The target was the EH domain of the actin cytoskeleton-regulatory complex protein PAN1 from Scheffersomyces stipitis.

Target sequence: EKSIYDGIFQAWDTTRRGYIDGDVALNVFSKSGLSRPDLESIWTLADTSDRGKLNKDEFSVAMHLVYRRLNGLDIPLRLPPELIPPSNKY

Starting minibinder sequence: SRETRRRARHAADFLIALIEAFAQRHGISRRTERAMVHLVRVIARQGDTPRTRRMAREIAAGLSPRQRRVFLQMIQMFANLISAINQ

Folding the sequences together gives this model.
């Protein structure tokens, strides 16, 4: 899972600065069909540095939360210490 | 159902955006990128089937080992999501 997000992060980090600008990330996340409040909640949890952009690890958190929400799972109020195991591995 | 089809369409659009970014970063040909996008749409409509697994393997055969691993992982995650949506 992490390696998938790392590959995607590298594709979007065209400047190789180690960050993806917030507007780039939100543009793609909005295509998921998630509501604006959901996207804002996910962004708030992922952008732990409050910089308006995501590093590789923050991007992975955001991607995981989008994936979970698309599976019908709730967005937590607080970022868990590690990723919640996906229940969608039936 | 109408809800199920809506969720599947949104999941497919999201995955297609991811694939387009992946293809651009890795210099993947337009032909291969179109095959990847087509596969996502087939999975969204028909689910995870022996046919879609064969399509994925055929696309992957033309990729480098690193590209192949990431591509197949994305497809597996998408297939799982579609299965969950349809249940």
């Amino acid at each position: 899972e992490k390696s998938i997000y790392d590959g995607i992060f590298q594709a979007w980090d065209t400047t190789r600065r180690g960050y993806i600008d917030g507007d780039v990330a939100l543009n793609v996340f909005s295509k998921s069909g998630l509501s604006r409040p959901d996207l804002e909640s996910i962004w708030t949890l992922a952008d732990t540095s409050d910089r308006g952009k995501l590093n590789k690890d923050e991007f992975s958190v955001a991607m995981h939360l989008v994936y979970r929400r698309l599976n019908g799972l709730d967005i937590p109020l607080r970022l868990p210490p590690e990723l919640i195991p996906p229940s969608n591995k039936y | 159902s109408r809800e199920t089809r809506r969720r599947a369409r949104h999941a497919a659009d999201f995955l297609i955006a991811l694939i387009e970014a992946f293809a651009q970063r890795h210099g993947i040909s337009r032909r291969t990128e179109r095959a990847m996008v087509h596969l996502v749409r087939v999975i969204a409509r028909q689910g995870d089937t022996p046919r879609t697994r064969r399509m994925a393997r055929e696309i992957a055969a033309g990729l480098s080992p690193r590209q192949r691993r990431v591509f197949l992982q994305m497809i597996q995650m998408f297939a799982n999501l579609i299965s969950a949506i349809n249940q």

All structures and binding outcomes described here were computed, and none was measured.

The first variant carried Leu81Val, in helix 4 of the binder, and was predicted to weaken binding relative to the starting design. Leu81 had rested against Tyr67 and Leu70 of the target. With the shorter valine, the binder could not be placed reliably, so there were no new contacts to interpret. The starting design remained the running best.

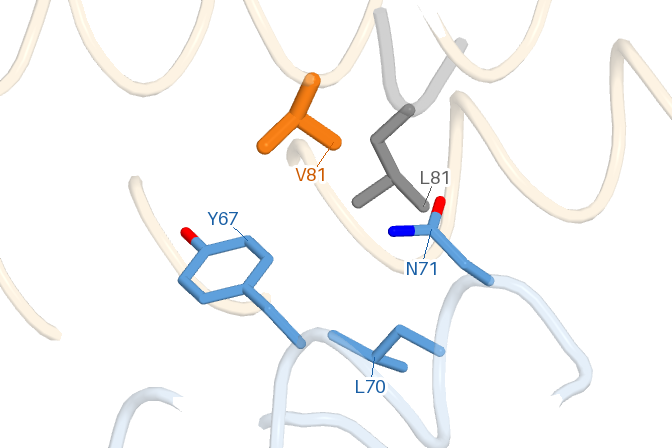
Leu81Val, with the old side chain in gray, the new one in orange, and target residues Tyr67, Leu70 and Asn71 in blue. These views use one predicted model apiece and draw its polar contacts as dashes; some don't hold up in repeat predictions, and the text doesn't count them.

Arg25Tyr in helix 1 and Val70Glu in helix 4, made together, were predicted to strengthen binding greatly. Arg25 had only grazed target Ala11, whereas tyrosine lay against Gly7, Gln10 and Ala11. Glycine and alanine leave a shallow patch on a helix, which may suit a flat ring. Val70 had lacked a steady partner, while glutamate reached target Ile4. Elsewhere, binder Met74 lost its contact with target Ile8. The gain could not be assigned to either edit alone, and both were carried forward.

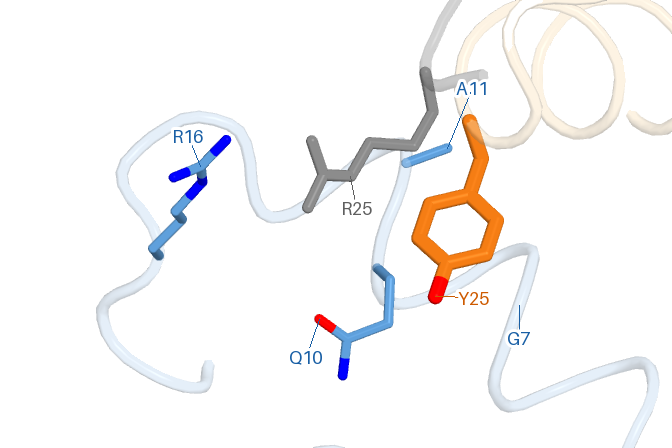
Arg25Tyr beside target residues Gly7, Gln10, Ala11 and Arg16.

On this new running best, Leu81Phe was predicted to weaken binding severely. Phenylalanine met the same target residues as leucine now did, Leu70 and Asn71. However, the backbone hydrogen bond from binder Met77 to target Tyr67 disappeared, and binder Phe14 came into contact with that tyrosine. The larger, more rigid side chain may have disturbed the seating of helix 4, and the edit was dropped.

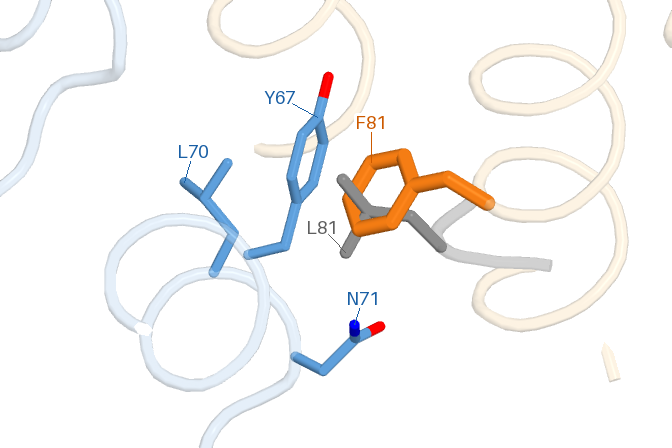
Leu81Phe with Tyr67, Leu70 and Asn71 of the target.

Glu70Phe weakened predicted binding and was not kept. The glutamate had lain against target Ile4, but the ring went to Gly7, which binder Tyr25 no longer touched. Binder Met74 regained target Ile8, while binder Phe14 and Leu18 lost target Leu70 and Met63, respectively. One reading was that two aromatic rings competed for the same shallow patch, at the expense of packing along helix 1.

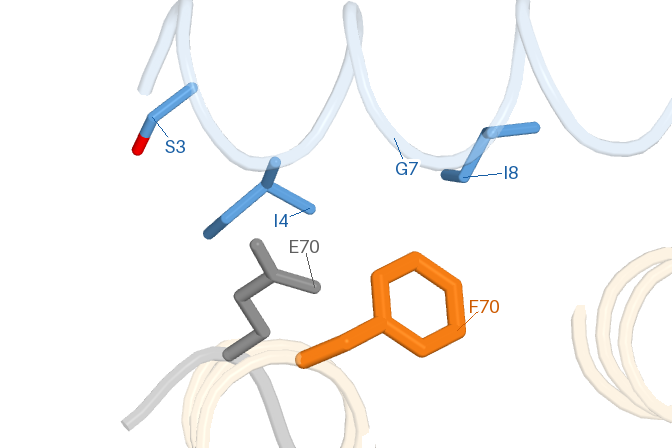
Glu70Phe near target residues Ser3, Ile4, Gly7 and Ile8.

Leu81Val was then made in the presence of Tyr25 and Glu70, where it was predicted to strengthen binding. Valine sat against target Tyr67 and Leu70, in place of leucine's Leu70 and Asn71. Binder Asn80 gained a hydrogen bond to Tyr67, and binder Ala84 met Asn71. Two hydrogen bonds were lost, from binder Arg7 to the backbone of Leu70 and from the backbone of binder Met77 to Tyr67. The compact side chain may have let helix 4 settle differently, but the opposite result in the starting design implied that this depended on one or both earlier edits. Val81 joined the running best.

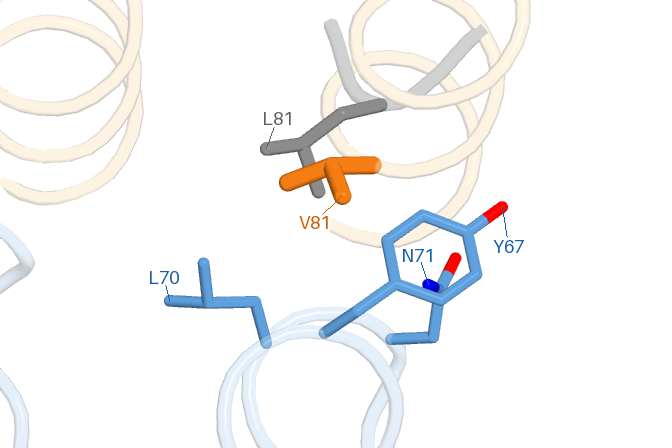
Leu81Val in the binder carrying Tyr25 and Glu70, with target residues Tyr67, Leu70 and Asn71.

A variant combining Phe14Gln in helix 1 with Ala79Ile in helix 4 was predicted to bind far more weakly. Phe14 had occupied a largely hydrophobic pocket formed by target Val28, Phe29, Lys31, Ser32, Met63, Val66 and Leu70, and Ala79 had touched target Tyr90. No dependable arrangement of the complex emerged for the variant. A polar amide in that pocket was a plausible cause, although the isoleucine could also have contributed. Neither edit was retained.

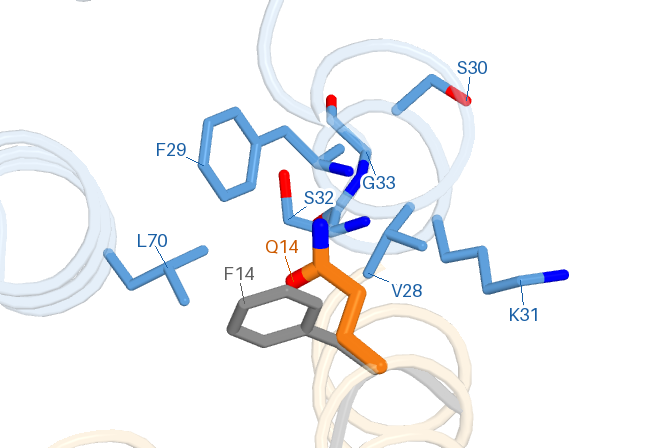
Phe14Gln, with the variant overlaid on the earlier design's pose, among target residues Val28 to Gly33 and Leu70.

Arg53Glu in helix 3 and Gln76Glu in helix 4 were jointly predicted to weaken binding. Arg53 had leaned on target Tyr90, and Gln76 had contacted target Asn88, Lys89 and Tyr90, with hydrogen bonds to the backbone of the latter two. Neither glutamate held a steady contact. A carboxylate cannot donate hydrogen bonds as an amide can, which might explain the loss at position 76, but the effects of the two edits were not separated. Both were set aside.

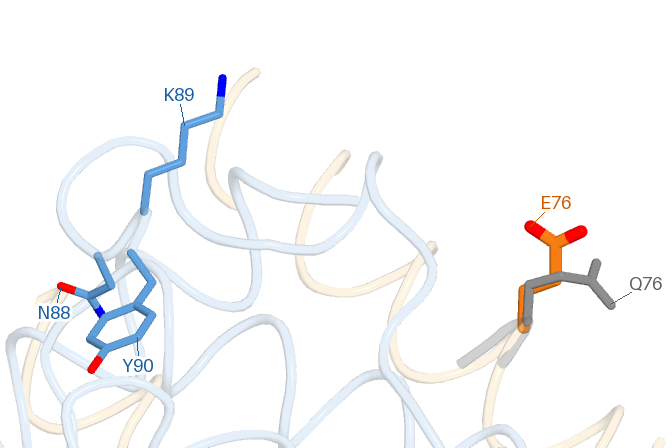
Gln76Glu alongside Asn88, Lys89 and Tyr90 of the target.

Asp13Trp, in helix 1, left predicted binding essentially unchanged. Despite its size, tryptophan only brushed target Lys31, as aspartate had. Binder Phe14 gained a contact with target Tyr67, while binder Asn80 lost its hydrogen bond to the same residue. Position 13 seemed to lie too far toward the rim for extra bulk to help, and the running best kept its aspartate.

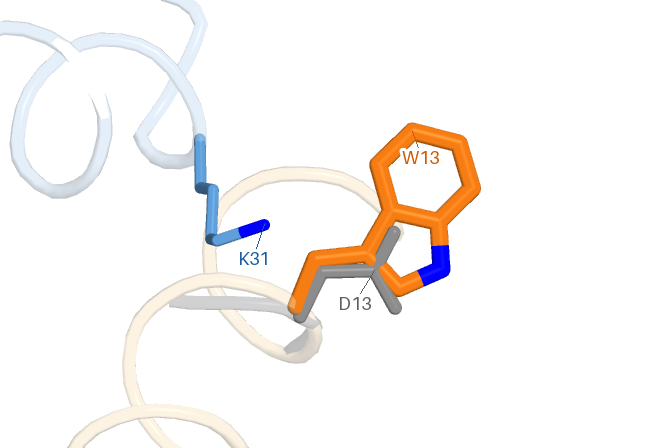
Asp13Trp next to target Lys31.

For Ala21Leu, also in helix 1, the prediction was a large loss of binding strength. The alanine methyl group had fitted against target Ile8 and Trp12. Leucine touched only Trp12, and binder Leu18 lost its own contact with that tryptophan. A new hydrogen bond from binder Tyr25 to target Gln10 did not compensate. The helices probably approached too closely here to admit a larger side chain, and alanine stayed.

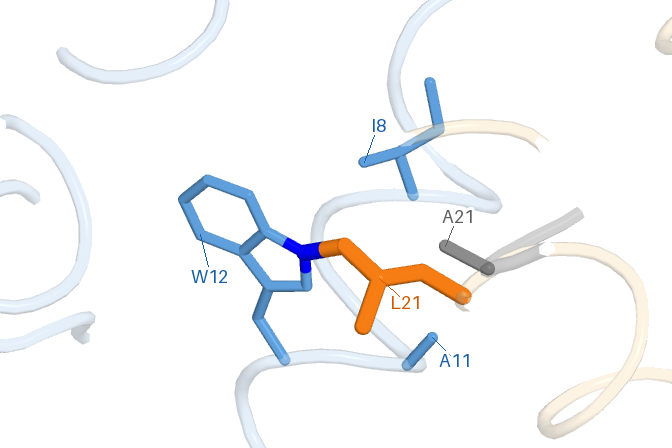
Ala21Leu with target residues Ile8, Ala11 and Trp12.

Arg53Lys was predicted to weaken binding and was not adopted. Lysine preserved the positive charge but not the contact that arginine had made with target Tyr90. Since glutamate had also lacked that contact, the useful feature may have been arginine's reach or its flat guanidinium group, which can lie against an aromatic ring.

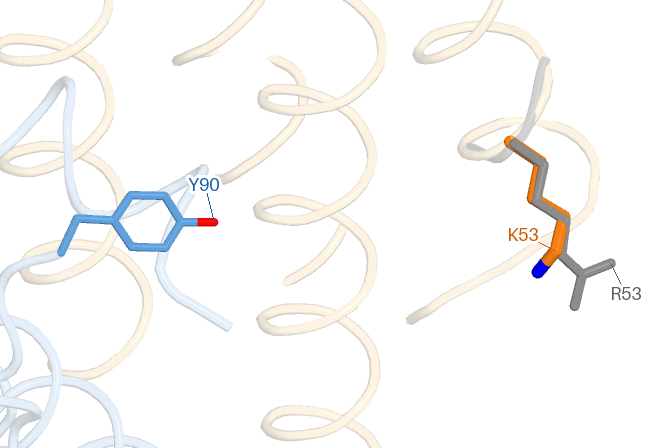
Arg53Lys and Tyr90 of the target.

With His10Arg, in helix 1, modelled binding became weaker. Histidine had covered target Ser32 and Gly33, where a helix gives way to a loop. Arginine kept only Gly33, and the hydrogen bond between binder Asn80 and target Tyr67 was lost as well. A compact ring perhaps fitted this corner better than a long, flexible, charged chain. His10 was retained.

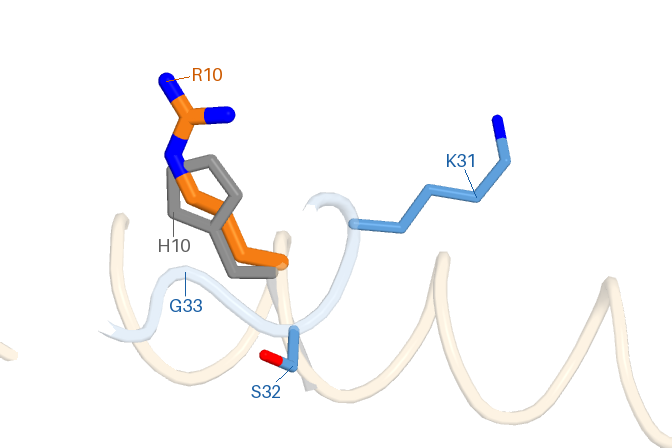
His10Arg near target residues Lys31, Ser32 and Gly33.

Leu18Pro was predicted to weaken binding drastically. Leucine had bridged the hydrophobic side chains of target Ile8, Trp12 and Met63, and the proline variant had no well-defined position on the target. Proline lacks the backbone amide hydrogen that a helix relies on, so the edit probably distorted helix 1 as well as removing packing surface. It was discarded.

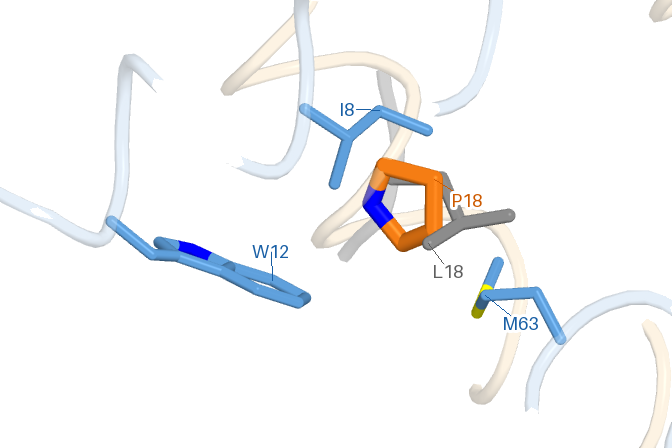
Leu18Pro among Ile8, Trp12 and Met63 of the target.

Phe14Val produced a steep fall in predicted binding and was rejected. The ring had reached from target Val28 and Phe29 across to Met63, Val66 and Leu70, and without it the complex again could not be modelled with confidence. This variant isolated position 14. Because valine is also nonpolar, the result suggested that the pocket needed the size or shape of the ring in addition to its hydrophobicity.

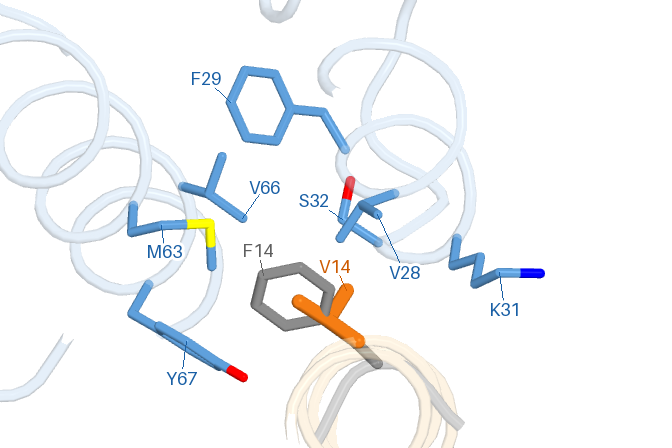
Phe14Val with target residues Val28, Phe29, Lys31, Ser32, Met63, Val66 and Tyr67.

The Val81Ala variant was expected to bind much more weakly than the running best. Where valine had pressed against target Tyr67 and Leu70, alanine made only glancing contact with Tyr67 and Asn71. Binder Asn80 lost its hydrogen bond to Tyr67, and binder Phe14 exchanged Leu70 for Tyr67. Taken with the leucine and phenylalanine results, this pointed to a narrow size preference, with a methyl group too small to fill the space. Valine remained.

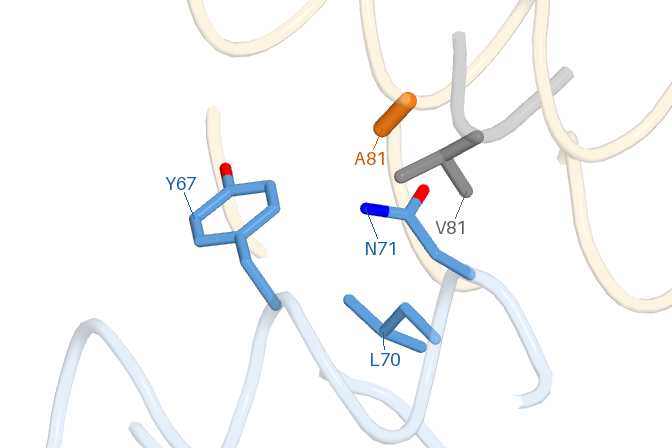
Val81Ala beside target residues Tyr67, Leu70 and Asn71.

Ala17Thr and Ala21Val, one turn apart in helix 1, were together predicted to weaken binding sharply. Thr17 added target Val28 to the existing Lys31 contact, while Val21 kept target Trp12 but traded Ile8 for Ala11. Binder Phe14 shifted from target Leu70 to Tyr67, and binder Tyr25 left target Gly7. Binder Gln73 gained a hydrogen bond to target Ser3, but Asn80 lost its bond to target Tyr67. These scattered changes suggested that added bulk had displaced the helix, consistent with Ala21Leu, though neither edit could be blamed individually. Both alanines were kept.

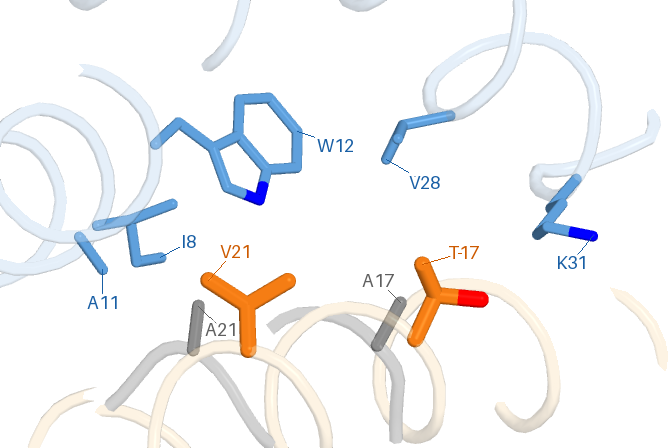
Ala21Val and Ala17Thr with target residues Ile8, Ala11, Trp12, Val28 and Lys31.

Leu15Tyr, in helix 1, was predicted to strengthen binding by a wide margin and entered the running best. Leucine had made no lasting contact with the target, and tyrosine only skimmed target Tyr67 and Leu70, while binder Met77 lost its contact with target Tyr5. The ring may have helped to cover the edge of the pocket holding binder Phe14, but such light contacts did not explain the size of the gain.

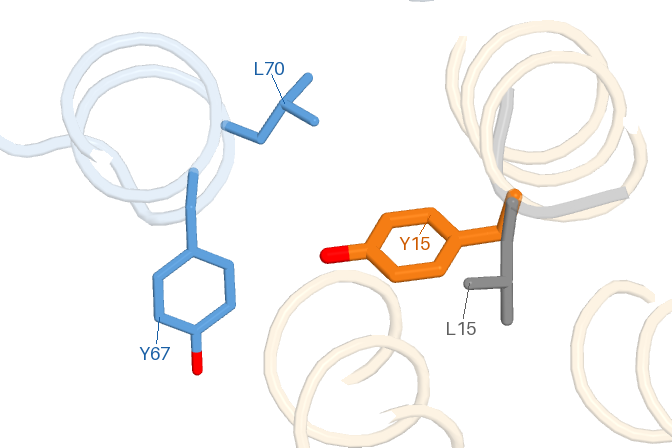
Leu15Tyr near Tyr67 and Leu70 of the target.

Tyr25His made no appreciable difference to predicted binding. Histidine lay against target Gly7 and Gln10 just as tyrosine had, which suggested that either flat ring could serve on this patch and that the tyrosine hydroxyl was dispensable. The running best kept Tyr25.

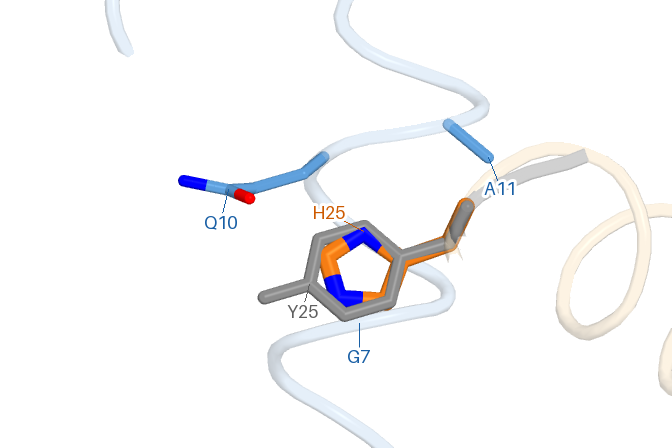
Tyr25His with target residues Gly7, Gln10 and Ala11.

The best design overall carried Leu15Tyr, Arg25Tyr, Val70Glu and Leu81Val, and was predicted to bind far more strongly than the starting design, with a confidently modelled interface.

Final sequence: SRETRRRARHAADFYIALIEAFAQYHGISRRTERAMVHLVRVIARQGDTPRTRRMAREIAAGLSPRQRREFLQMIQMFANVISAINQ

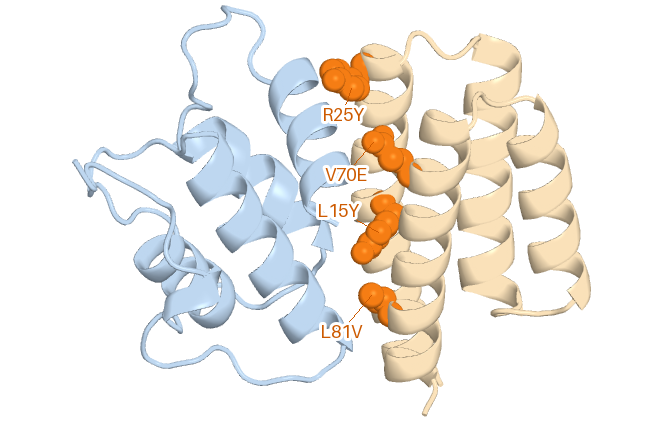
The final complex, with the target in pale blue, the binder in pale orange, and the side chains that differ from the start as orange spheres.

The predictions favored a binder that laid helices 1 and 4 across a mostly hydrophobic, helical face of the target. On helix 1, they favored a large aromatic residue at position 14 for the pocket around target Phe29, Met63 and Val66, and leucine at 18 against target Ile8, Trp12 and Met63. Alanine was preferred at 21 and possibly at 17, which was never varied alone. Rings suited the margins: histidine at 10, tyrosine at 15, and tyrosine or histidine at 25.

On helix 4, the predictions favored glutamate over phenylalanine at 70, beside target Ile4. Once Tyr25 and Glu70 were present, they also favored valine at 81 against target Tyr67 and Leu70, with binder Asn80 hydrogen bonded to Tyr67. Binder Arg53, and perhaps Gln76, appeared worth keeping, although their contacts with the end of the target chain were not among those of the final interface. The changes to avoid, by these predictions, were a smaller or polar residue at 14, proline within helix 1, extra bulk at 21, arginine at 10, and a side chain as small as alanine or as large as phenylalanine at 81.